Substitutions in an antibody against a winged helix-turn-helix regulator

The target was a bacterial winged helix-turn-helix transcriptional regulator: MSTKNREKVIRQFHRQAPLFSALGDPSRIDLLMKLSDGKLHSITELTEGTSVSRQAVTKHLRILEDASLIRGIRKGRESLFRIEPRSLDEAKYTLDEISRQWDQALSRLKAFVEE

The starting antibody Fv, numbered sequentially along each chain, was: VH: QVQLVQSGAEVKKPGSSVKVSCKASGYPSNFFVIHWVRQAPGQGLEWIGYILFGGTLTEYNQKFKDKATITADESTNTAYMELSSLRSEDTAVYYCARLPRFYSYWGQGTLVTVSS VL: DIQMTQSPSTLSASVGDRVTITCSASSSVSNLHWYQQKPGKAPKLLIYTADNLQSGVPARFSGSGSGTEFTLTISSLQPDDFATYYCHQSYSSPDTFGQGTKVEVK

Folding the sequences together gives this model.
């Protein structure tokens, strides 16, 4: 990979730090798993069966929303939430690029060592 | 490099349907999202919805829920949008796009013209 | 739906001018983006998440704002900058765009 391409990937990875920060919490992972069915859920529904308060769930949902991991929608007076795959698409794209660079680096090291 | 290539322009009569294709290439993964956005002549941009490859999740703007059907063929990395019961106000350029927060990739657009 | 209202709808300017375009959201948004579109072409991302300059976009473009009020600024307008500009929120479903601001030659 050229130096310019490596720099582009590093900048792209830095841009995704907030996404990985949003994913770095067990309660937020649990909320994402509940939302993985692709259906709309209320805060009350998302709070059921958890050990955390409704206020804590609301704070976590805002963090996930700001990272584009979920989308809010208003239906009457209720706030409902649904998974938003946009940021996961973005993260997977970047991780695949990093993995490809490591494969290329390992291939170059292998060729060097076997000479 | 990511590319989105759409099917060519269509001229349709009112009451008919049209299916626009969008082939994705250059993406390193089979997990990605394709959005559809339209632009009527001289007008702004309207979001129609998306489909997730690597799953079956779709989301529609309620305005288009009865007009548009978004599907995908994961084996060819191709998304489709079918517009039904076409009317003259459906005349627009239809774009497919990848719209992550930190970058965007757009197809070249497909002009759909609905006239008698 | 969150309405995005741009101001002005049309702006006449000369090369070298400082151009300011505003976008007002009907409720608070955190994922606000700016696009440039030229006739016959797809939109091009300029600014993401209010104030982050996209790679390959000239430094004369900048974004600011939060909550419901956002601004796109072109510090010294160039001939290539005559185009239509759109704001876009991706925070709440459905995604919505502003109606556009056409920047044209004075």
């Amino acid at each position: 990979m050229s130096t310019k391409n490596r720099e582009k990937v590093i900048r792209q990875f830095h841009r995704q730090a907030p996404l990985f920060s949003a994913l770095g919490d067990p309660s937020r992972i649990d909320l994402l798993m509940k939302l993985s069915d692709g259906k709309l859920h209320s805060i009350t529904e998302l709070t059921e069966g958890t050990s955390v308060s409704r206020q804590a769930v609301t704070k976590h949902l805002r963090i996930l929303e700001d990272a584009s991991l979920i989308r809010g929608i208003r239906k009457g007076r209720e706030s409902l939430f649904r998974i938003e795959p946009r940021s996961l698409d973005e993260a997977k794209y970047t991780l695949d690029e990093i993995s490809r660079q490591w494969d290329q680096a390992l291939s170059r090291l292998k060729a060097f060592v076997e000479e | 490099q990511v590319q989105l290539v759409q099917s060519g322009a269509e001229v349709k009569k009112p009451g008919s349907s049209v299916k626009v294709s969008c082939k994705a290439s250059g993406y390193p993964s089979n997990f990605f999202v394709i959005h559809w956005v339209r632009q009527a002549p001289g007008q702004g941009l309207e979001w129609i919805g998306y489909i997730l490859f690597g799953g079956t999740l779709t989301e529609y703007n309620q305005k288009f829920k009865d007009k548009a059907t978004i599907t995908a063929d994961e084996s060819t990395n191709t998304a489709y949008m079918e517009l039904s019961s076409l009317r003259s106000e459906d005349t627009a350029v239809y774009y497919c796009a990848r719209l992550p927060r930190f970058y965007s990739y757009w197809g070249q657009g497909t002009l759909v013209t609905v006239s008698s | 739906d969150i309405q995005m209202t741009q101001s002005p709808s049309t702006l006449s300017a000369s090369v070298g001018d400082r151009v300011t375009i505003t976008c007002s959201a009907s409720s608070s948004v955190s994922n606000l983006h700016w696009y440039q579109q030229k006739p016959g072409k797809a939109p091009k991302l300029l600014i993401y998440t209010a104030d982050n300059l996209q790679s390959g976009v000239p430094a004369r473009f900048s974004g600011s704002g939060s909550g419901t009020e956002f601004t796109l600024t072109i510090s010294s307008l160039q001939p290539d900058d005559f185009a239509t500009y759109y704001c876009h929120q991706s925070y709440s479903s459905p995604d919505t765009f502003g109606q556009g601001t056409k920047v044209e030659v004075k």

All structures and binding effects described here were predicted by computer, and none was measured.

The first mutant carried heavy S29N in CDR-H1, where the serine only grazed target Lys92. In silico, its affinity was on par with that of the starting sequence, which remained the working design. Asparagine formed a hydrogen bond to Lys92, but such a bond may gain little over the bonds to water it replaces.

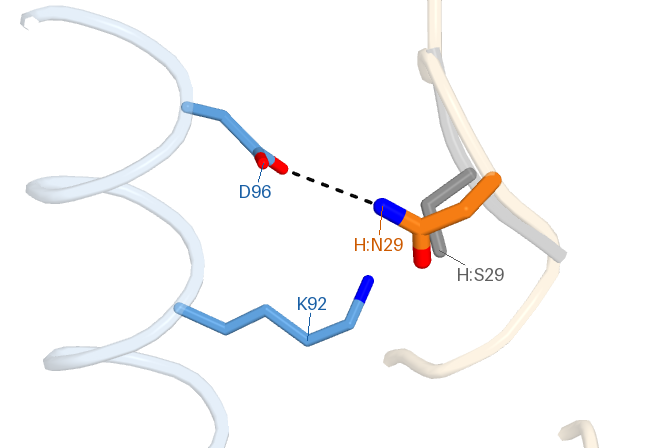
Heavy S29N near target Lys92 and Asp96, with the old binder overlaid on the new pose, the old side chain gray, the new one orange and target residues blue. Throughout, dashed lines are the polar contacts of just the one model drawn; only those that persist from model to model count as bonds in the text.

Heavy L57R/E59D changed CDR-H2. Leu57 rested against target Gly38 and Pro85, while Glu59 formed a salt bridge with target Arg71 and lay near the like-charged Glu84. Relative to the working design, predicted binding was far worse. No reliable pose emerged. Arginine may have suited the nonpolar contact poorly, or the shorter aspartate may have fallen short of Arg71.

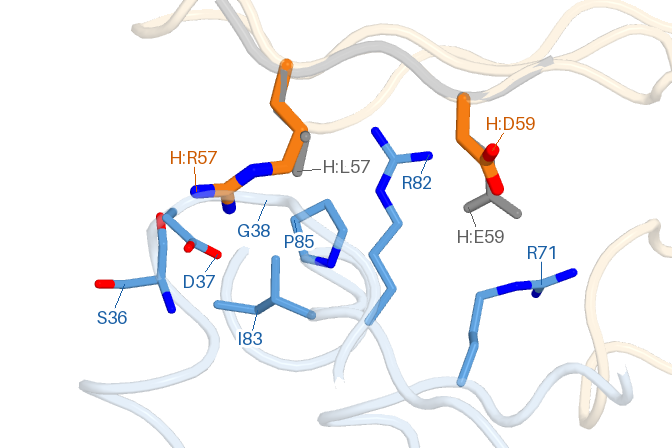
Heavy L57R/E59D overlaid on the earlier pose, near target Gly38, Arg71 and Pro85.

Heavy F31W came with light Y48E. Heavy Phe31, in CDR-H1, lay against target Leu88, Asp89 and Lys92, and light Tyr48, in the framework, brushed target Arg15. With both substitutions, the antibody formed a stronger modelled interaction, and this became the working design. Tryptophan kept the old contacts, extended to target Ile83 and Pro85, and added a backbone hydrogen bond to Lys92. Glutamate formed a salt bridge with Arg15. The larger ring and the new charge pair were both plausible contributors, but their effects could not be separated.

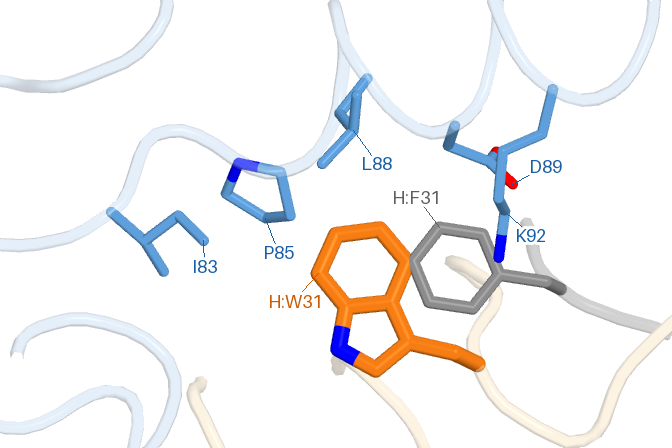
Heavy F31W with target Ile83, Pro85, Leu88, Asp89 and Lys92.

Heavy W31E replaced that tryptophan, and light S93K changed a CDR-L3 serine at the edge of target Arg71. The pair was predicted to weaken binding greatly, and the mutant could not be placed with confidence. Trading a broad ring for a negative charge beside target Asp89 was one likely cost, and putting lysine near the positive Arg71 was another.

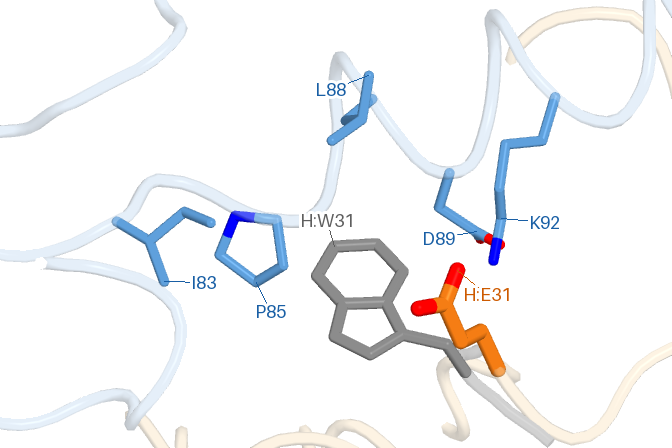
Heavy W31E overlaid on the earlier pose, near target Leu88, Asp89 and Lys92.

Light T49Y enlarged a CDR-L2 threonine that scarcely reached target Arg15. Computed affinity stayed about level, and the substitution was not kept. Tyrosine leaned against Arg15, but heavy Trp31 lost its packing with target Lys92, as did heavy Phe102 with target Gln16, so gains and losses may have cancelled.

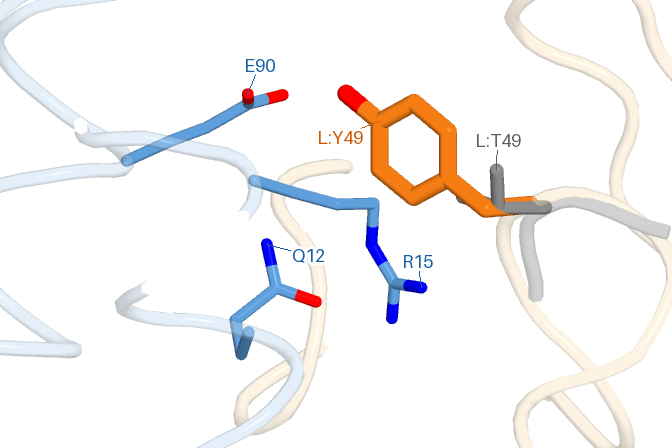
Light T49Y with target Gln12, Arg15 and Glu90.

Heavy F102L removed a CDR-H3 ring that touched target Gln12, Arg15, Gln16 and Glu90. The mutant was expected to bind about as well as the working design, which stayed unchanged. Leucine retained only the packing with Gln12 and Glu90, suggesting that the ring's wider reach added little.

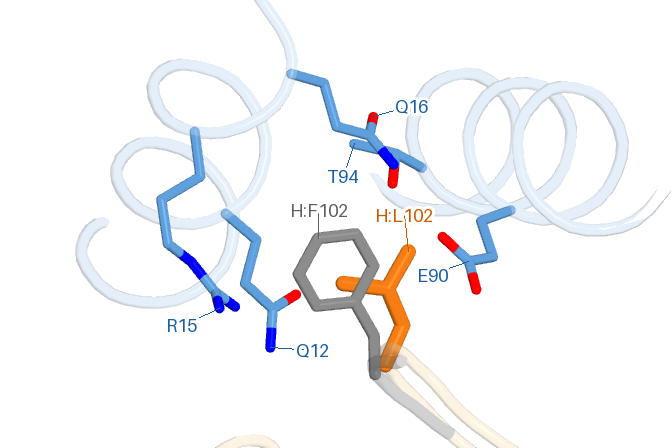
Heavy F102L with target Gln12, Arg15, Gln16 and Glu90.

Light N52Y/D95N altered Asn52 in CDR-L2, hydrogen-bonded to target Arg15, and Asp95 in CDR-L3, salt-bridged to target Arg86. Carrying both, the antibody formed a far weaker predicted interaction, with no dependable pose. Neutralizing the partner of Arg86 was a plausible cause, although the bulky tyrosine could also have interfered.

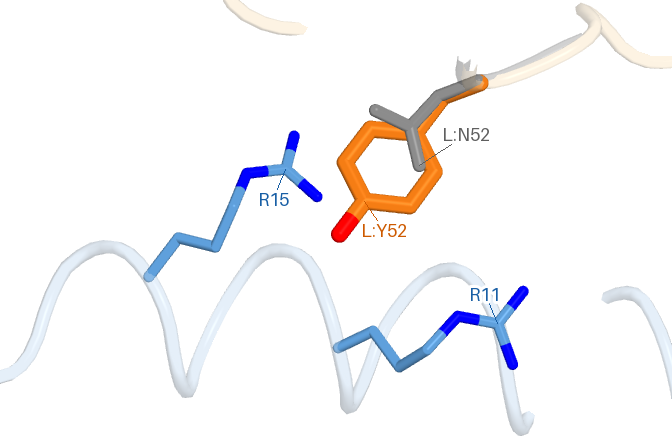
Light N52Y overlaid on the earlier pose, near target Arg11 and Arg15.

Heavy R98K was paired with light D95Y. Heavy Arg98, in CDR-H3, formed a salt bridge with target Asp89 and touched target Tyr93, while light Asp95 paired with target Arg86. The substitutions sharply weakened computed binding and left the pose uncertain. The acid at light 95 was again gone, which hinted at its importance. Lysine, however, lacks arginine's broad hydrogen-bonding head and may have shared the blame.

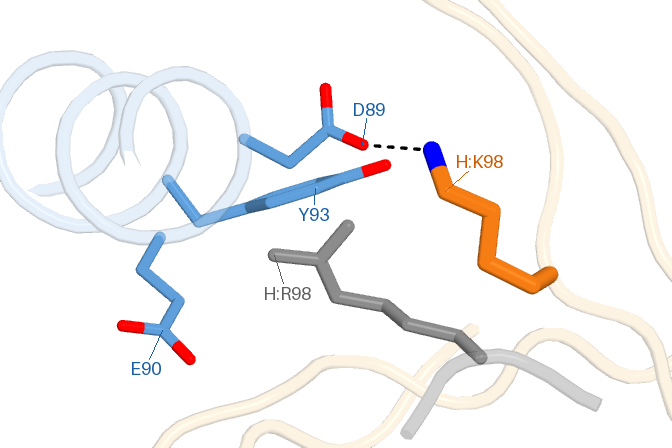
Heavy R98K with target Asp89, Glu90 and Tyr93.

Heavy P100L changed a CDR-H3 proline that by then made only glancing contact with target Arg86 and Glu90. In silico, affinity improved, and the mutant became the working design. Leucine settled against target Asp89, Glu90 and Tyr93, and heavy Val33 regained a backbone hydrogen bond to Asp89 seen in the starting complex. The substitution came alone, so the gain was its own. Leucine probably covered helix surface that the compact proline could not reach, and it may also have let the loop adjust.

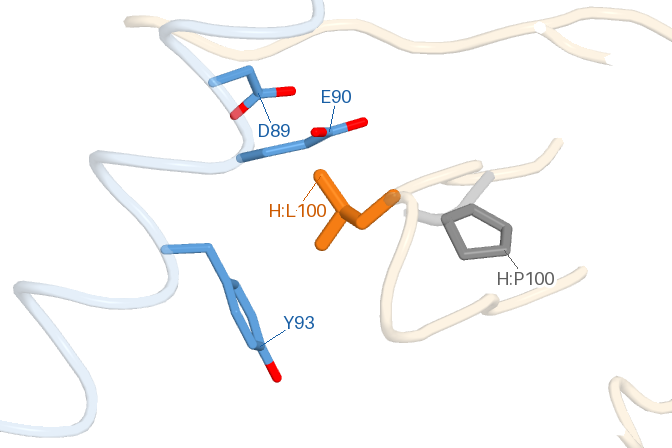
Heavy P100L with target Asp89, Glu90 and Tyr93.

Heavy F102M came with light S90D. The phenylalanine lay against target Gln12, Arg15 and Gln16, and the CDR-L3 serine skimmed target Arg86. Relative to the working design, predicted binding was about the same, and neither was kept. Methionine reached target Val9, Gln12, Tyr93 and Thr94, and aspartate formed a salt bridge with Arg86. Heavy Arg101 lost its own bridge to target Glu90, perhaps offsetting those additions.

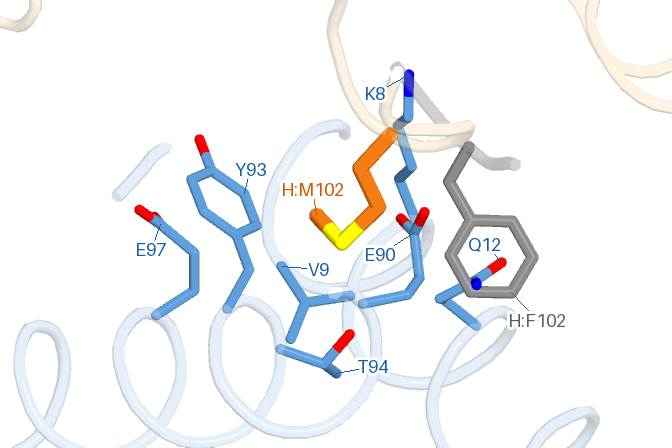
Heavy F102M with target Val9, Gln12, Tyr93 and Thr94.

Heavy S29G removed a serine side chain that now hydrogen-bonded to target Lys92. The mutant's modelled interaction roughly matched that of the working design, so serine stayed. Glycine made no lasting contact with the target. As with asparagine earlier, a bond from this position to Lys92 seemed to matter little.

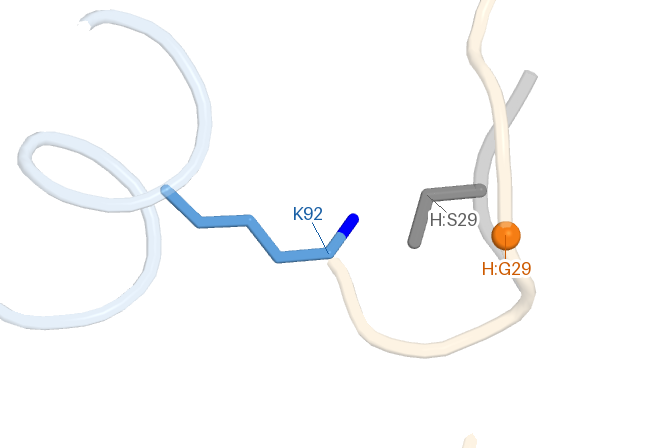
Heavy S29G with target Lys92.

Heavy F32Y/Y103F added a hydroxyl in CDR-H1 and removed one in CDR-H3. Phe32 hardly met target Asp89, while Tyr103 touched target Gln12 and Tyr93 and hydrogen-bonded to the former. The pair had no clear effect on predicted binding and was set aside. Heavy Tyr32 remained peripheral, and heavy Phe103 kept only the Tyr93 contact, suggesting that the bond to Gln12 was dispensable.

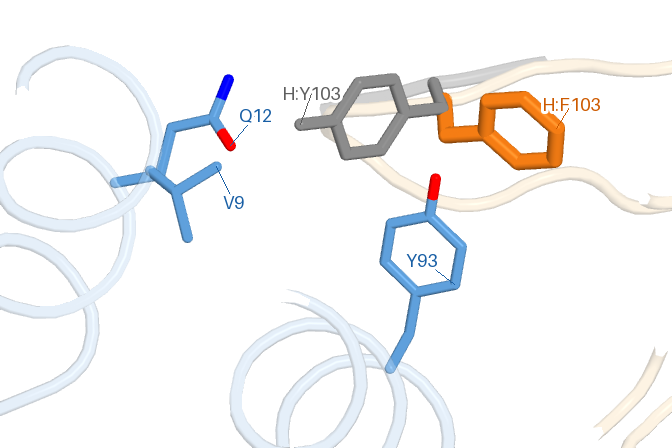
Heavy Y103F with target Val9, Gln12 and Tyr93.

Heavy L57I/Y105L changed Leu57, which touched target Gly38, Arg82 and Pro85, and CDR-H3 Tyr105, which packed against and hydrogen-bonded to target Tyr93. Computed affinity rose, and this mutant became the working design. Yet isoleucine touched only Gly38, and heavy Leu105 had no consistent target contact. The contacts did not explain the gain, and neither substitution could be credited alone.

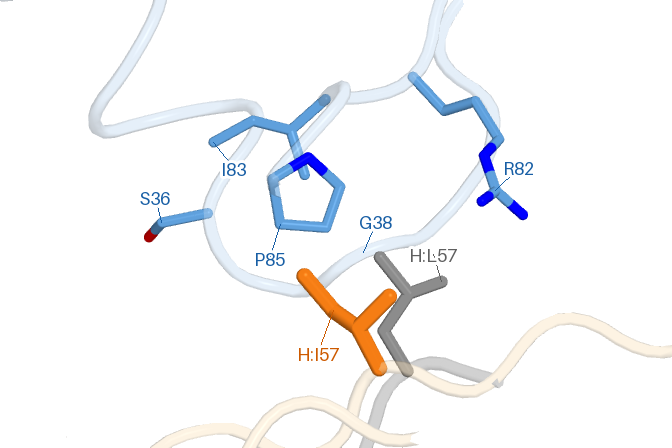
Heavy L57I with target Gly38, Arg82 and Pro85.

Heavy Y50M/F102Y replaced CDR-H2 Tyr50, which hydrogen-bonded to target Arg82 and lay over target Pro85 and Arg86, and CDR-H3 Phe102, which touched target Gln12 and Gln16. The mutant was expected to bind worse than the working design and was dropped. Both new residues preserved the packing, but methionine lost the bond to Arg82. That loss was a likely cost, though the added hydroxyl at heavy 102 could not be ruled out.

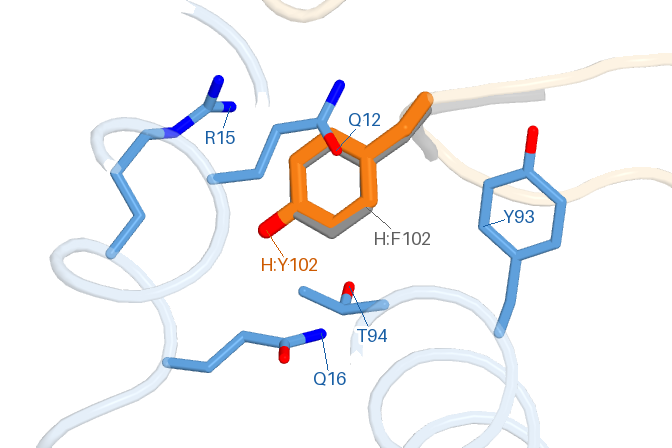
Heavy F102Y with target Gln12, Arg15 and Gln16.

Heavy F32Y/Y103E revisited Phe32, on the fringe of target Asp89, and Tyr103, now resting only on target Tyr93. With these substitutions, the predicted interaction was about as strong as before, and the working design stood. Heavy Tyr32 again did little, while glutamate kept the contact with Tyr93 and added a hydrogen bond to it. Heavy 103 apparently did not need a ring.

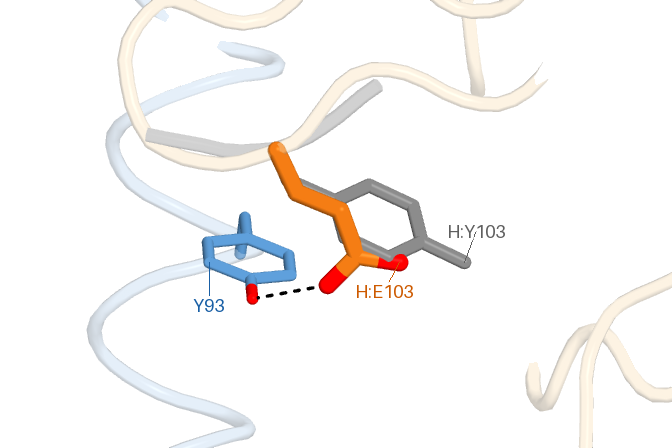
Heavy Y103E with target Tyr93.

Heavy R98Y/Y103Q changed the arginine paired with target Asp89 and the tyrosine beside target Tyr93. It weakened modelled binding and was not carried forward. Each new residue touched and hydrogen-bonded to its predecessor's partner, but the salt bridge was gone. Since heavy 103 had tolerated other side chains, the lost charge at heavy 98 was the likelier cause.

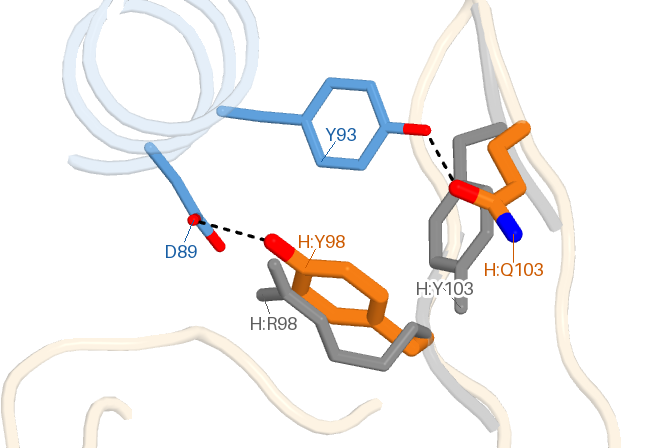
Heavy R98Y/Y103Q with target Asp89 and Tyr93.

Heavy W31F/F102P replaced Trp31, which lay against target Leu88, Asp89 and Lys92, and Phe102, which met target Gln12 and Gln16. In silico, affinity fell far below that of the working design, and the mutant was dropped. Heavy Phe31 only grazed Asp89 and Lys92, and heavy Pro102 touched target Tyr93 instead of the glutamines. Phenylalanine had packed at heavy 31 in the starting design, so the smaller ring was probably not the whole story. Proline may also have distorted CDR-H3.

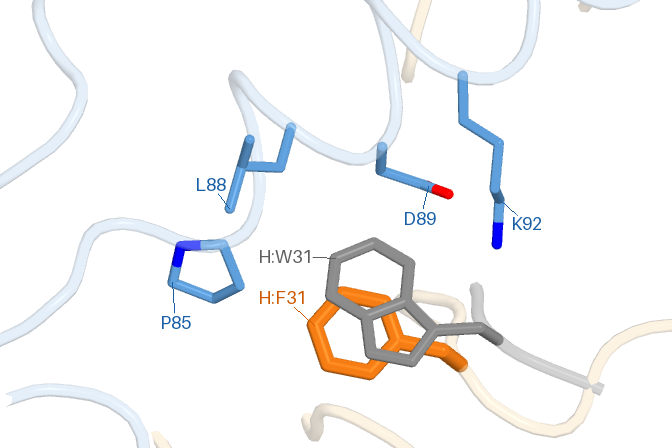
Heavy W31F with target Pro85, Leu88, Asp89 and Lys92.

The best design overall carried heavy F31W/L57I/P100L/Y105L and light Y48E. It was predicted to bind far better than the start, with moderate confidence in the modelled interface.

Its sequence was: VH: QVQLVQSGAEVKKPGSSVKVSCKASGYPSNWFVIHWVRQAPGQGLEWIGYILFGGTITEYNQKFKDKATITADESTNTAYMELSSLRSEDTAVYYCARLLRFYSLWGQGTLVTVSS VL: DIQMTQSPSTLSASVGDRVTITCSASSSVSNLHWYQQKPGKAPKLLIETADNLQSGVPARFSGSGSGTEFTLTISSLQPDDFATYYCHQSYSSPDTFGQGTKVEVK

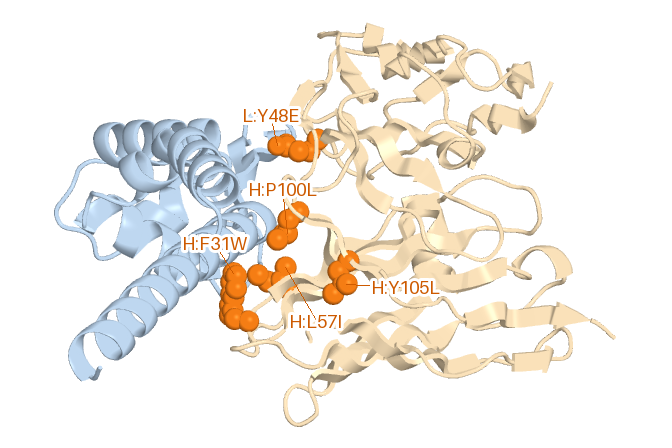
The whole final complex, with the target pale blue, the antibody pale orange and side chains that differ from the start as orange spheres.

The predictions favored a binder that covered the target's helical stretch from Pro85 to Tyr93 with large, mostly nonpolar side chains. Leucine at heavy 100 had the clearest support. Tryptophan at heavy 31 and tyrosine at heavy 50 also looked valuable, although they were only changed alongside other residues. Aliphatic side chains at heavy 33 and 52 covered target Pro85, while isoleucine at heavy 57 and leucine at heavy 105 were favored as a pair for unclear reasons.

Around that packing, the predictions favored complementary charges: arginine at heavy 98 for target Asp89, aspartate at light 95 for target Arg86, glutamate at heavy 59 for target Arg71 and Arg82, and glutamate at light 48 for target Arg15. With the same caution about paired substitutions, they argued against disturbing those bridges, placing an acid at heavy 31 or arginine at heavy 57, and putting proline at heavy 102. Extra hydrogen bonds from heavy 29 or 103 brought no clear predicted benefit.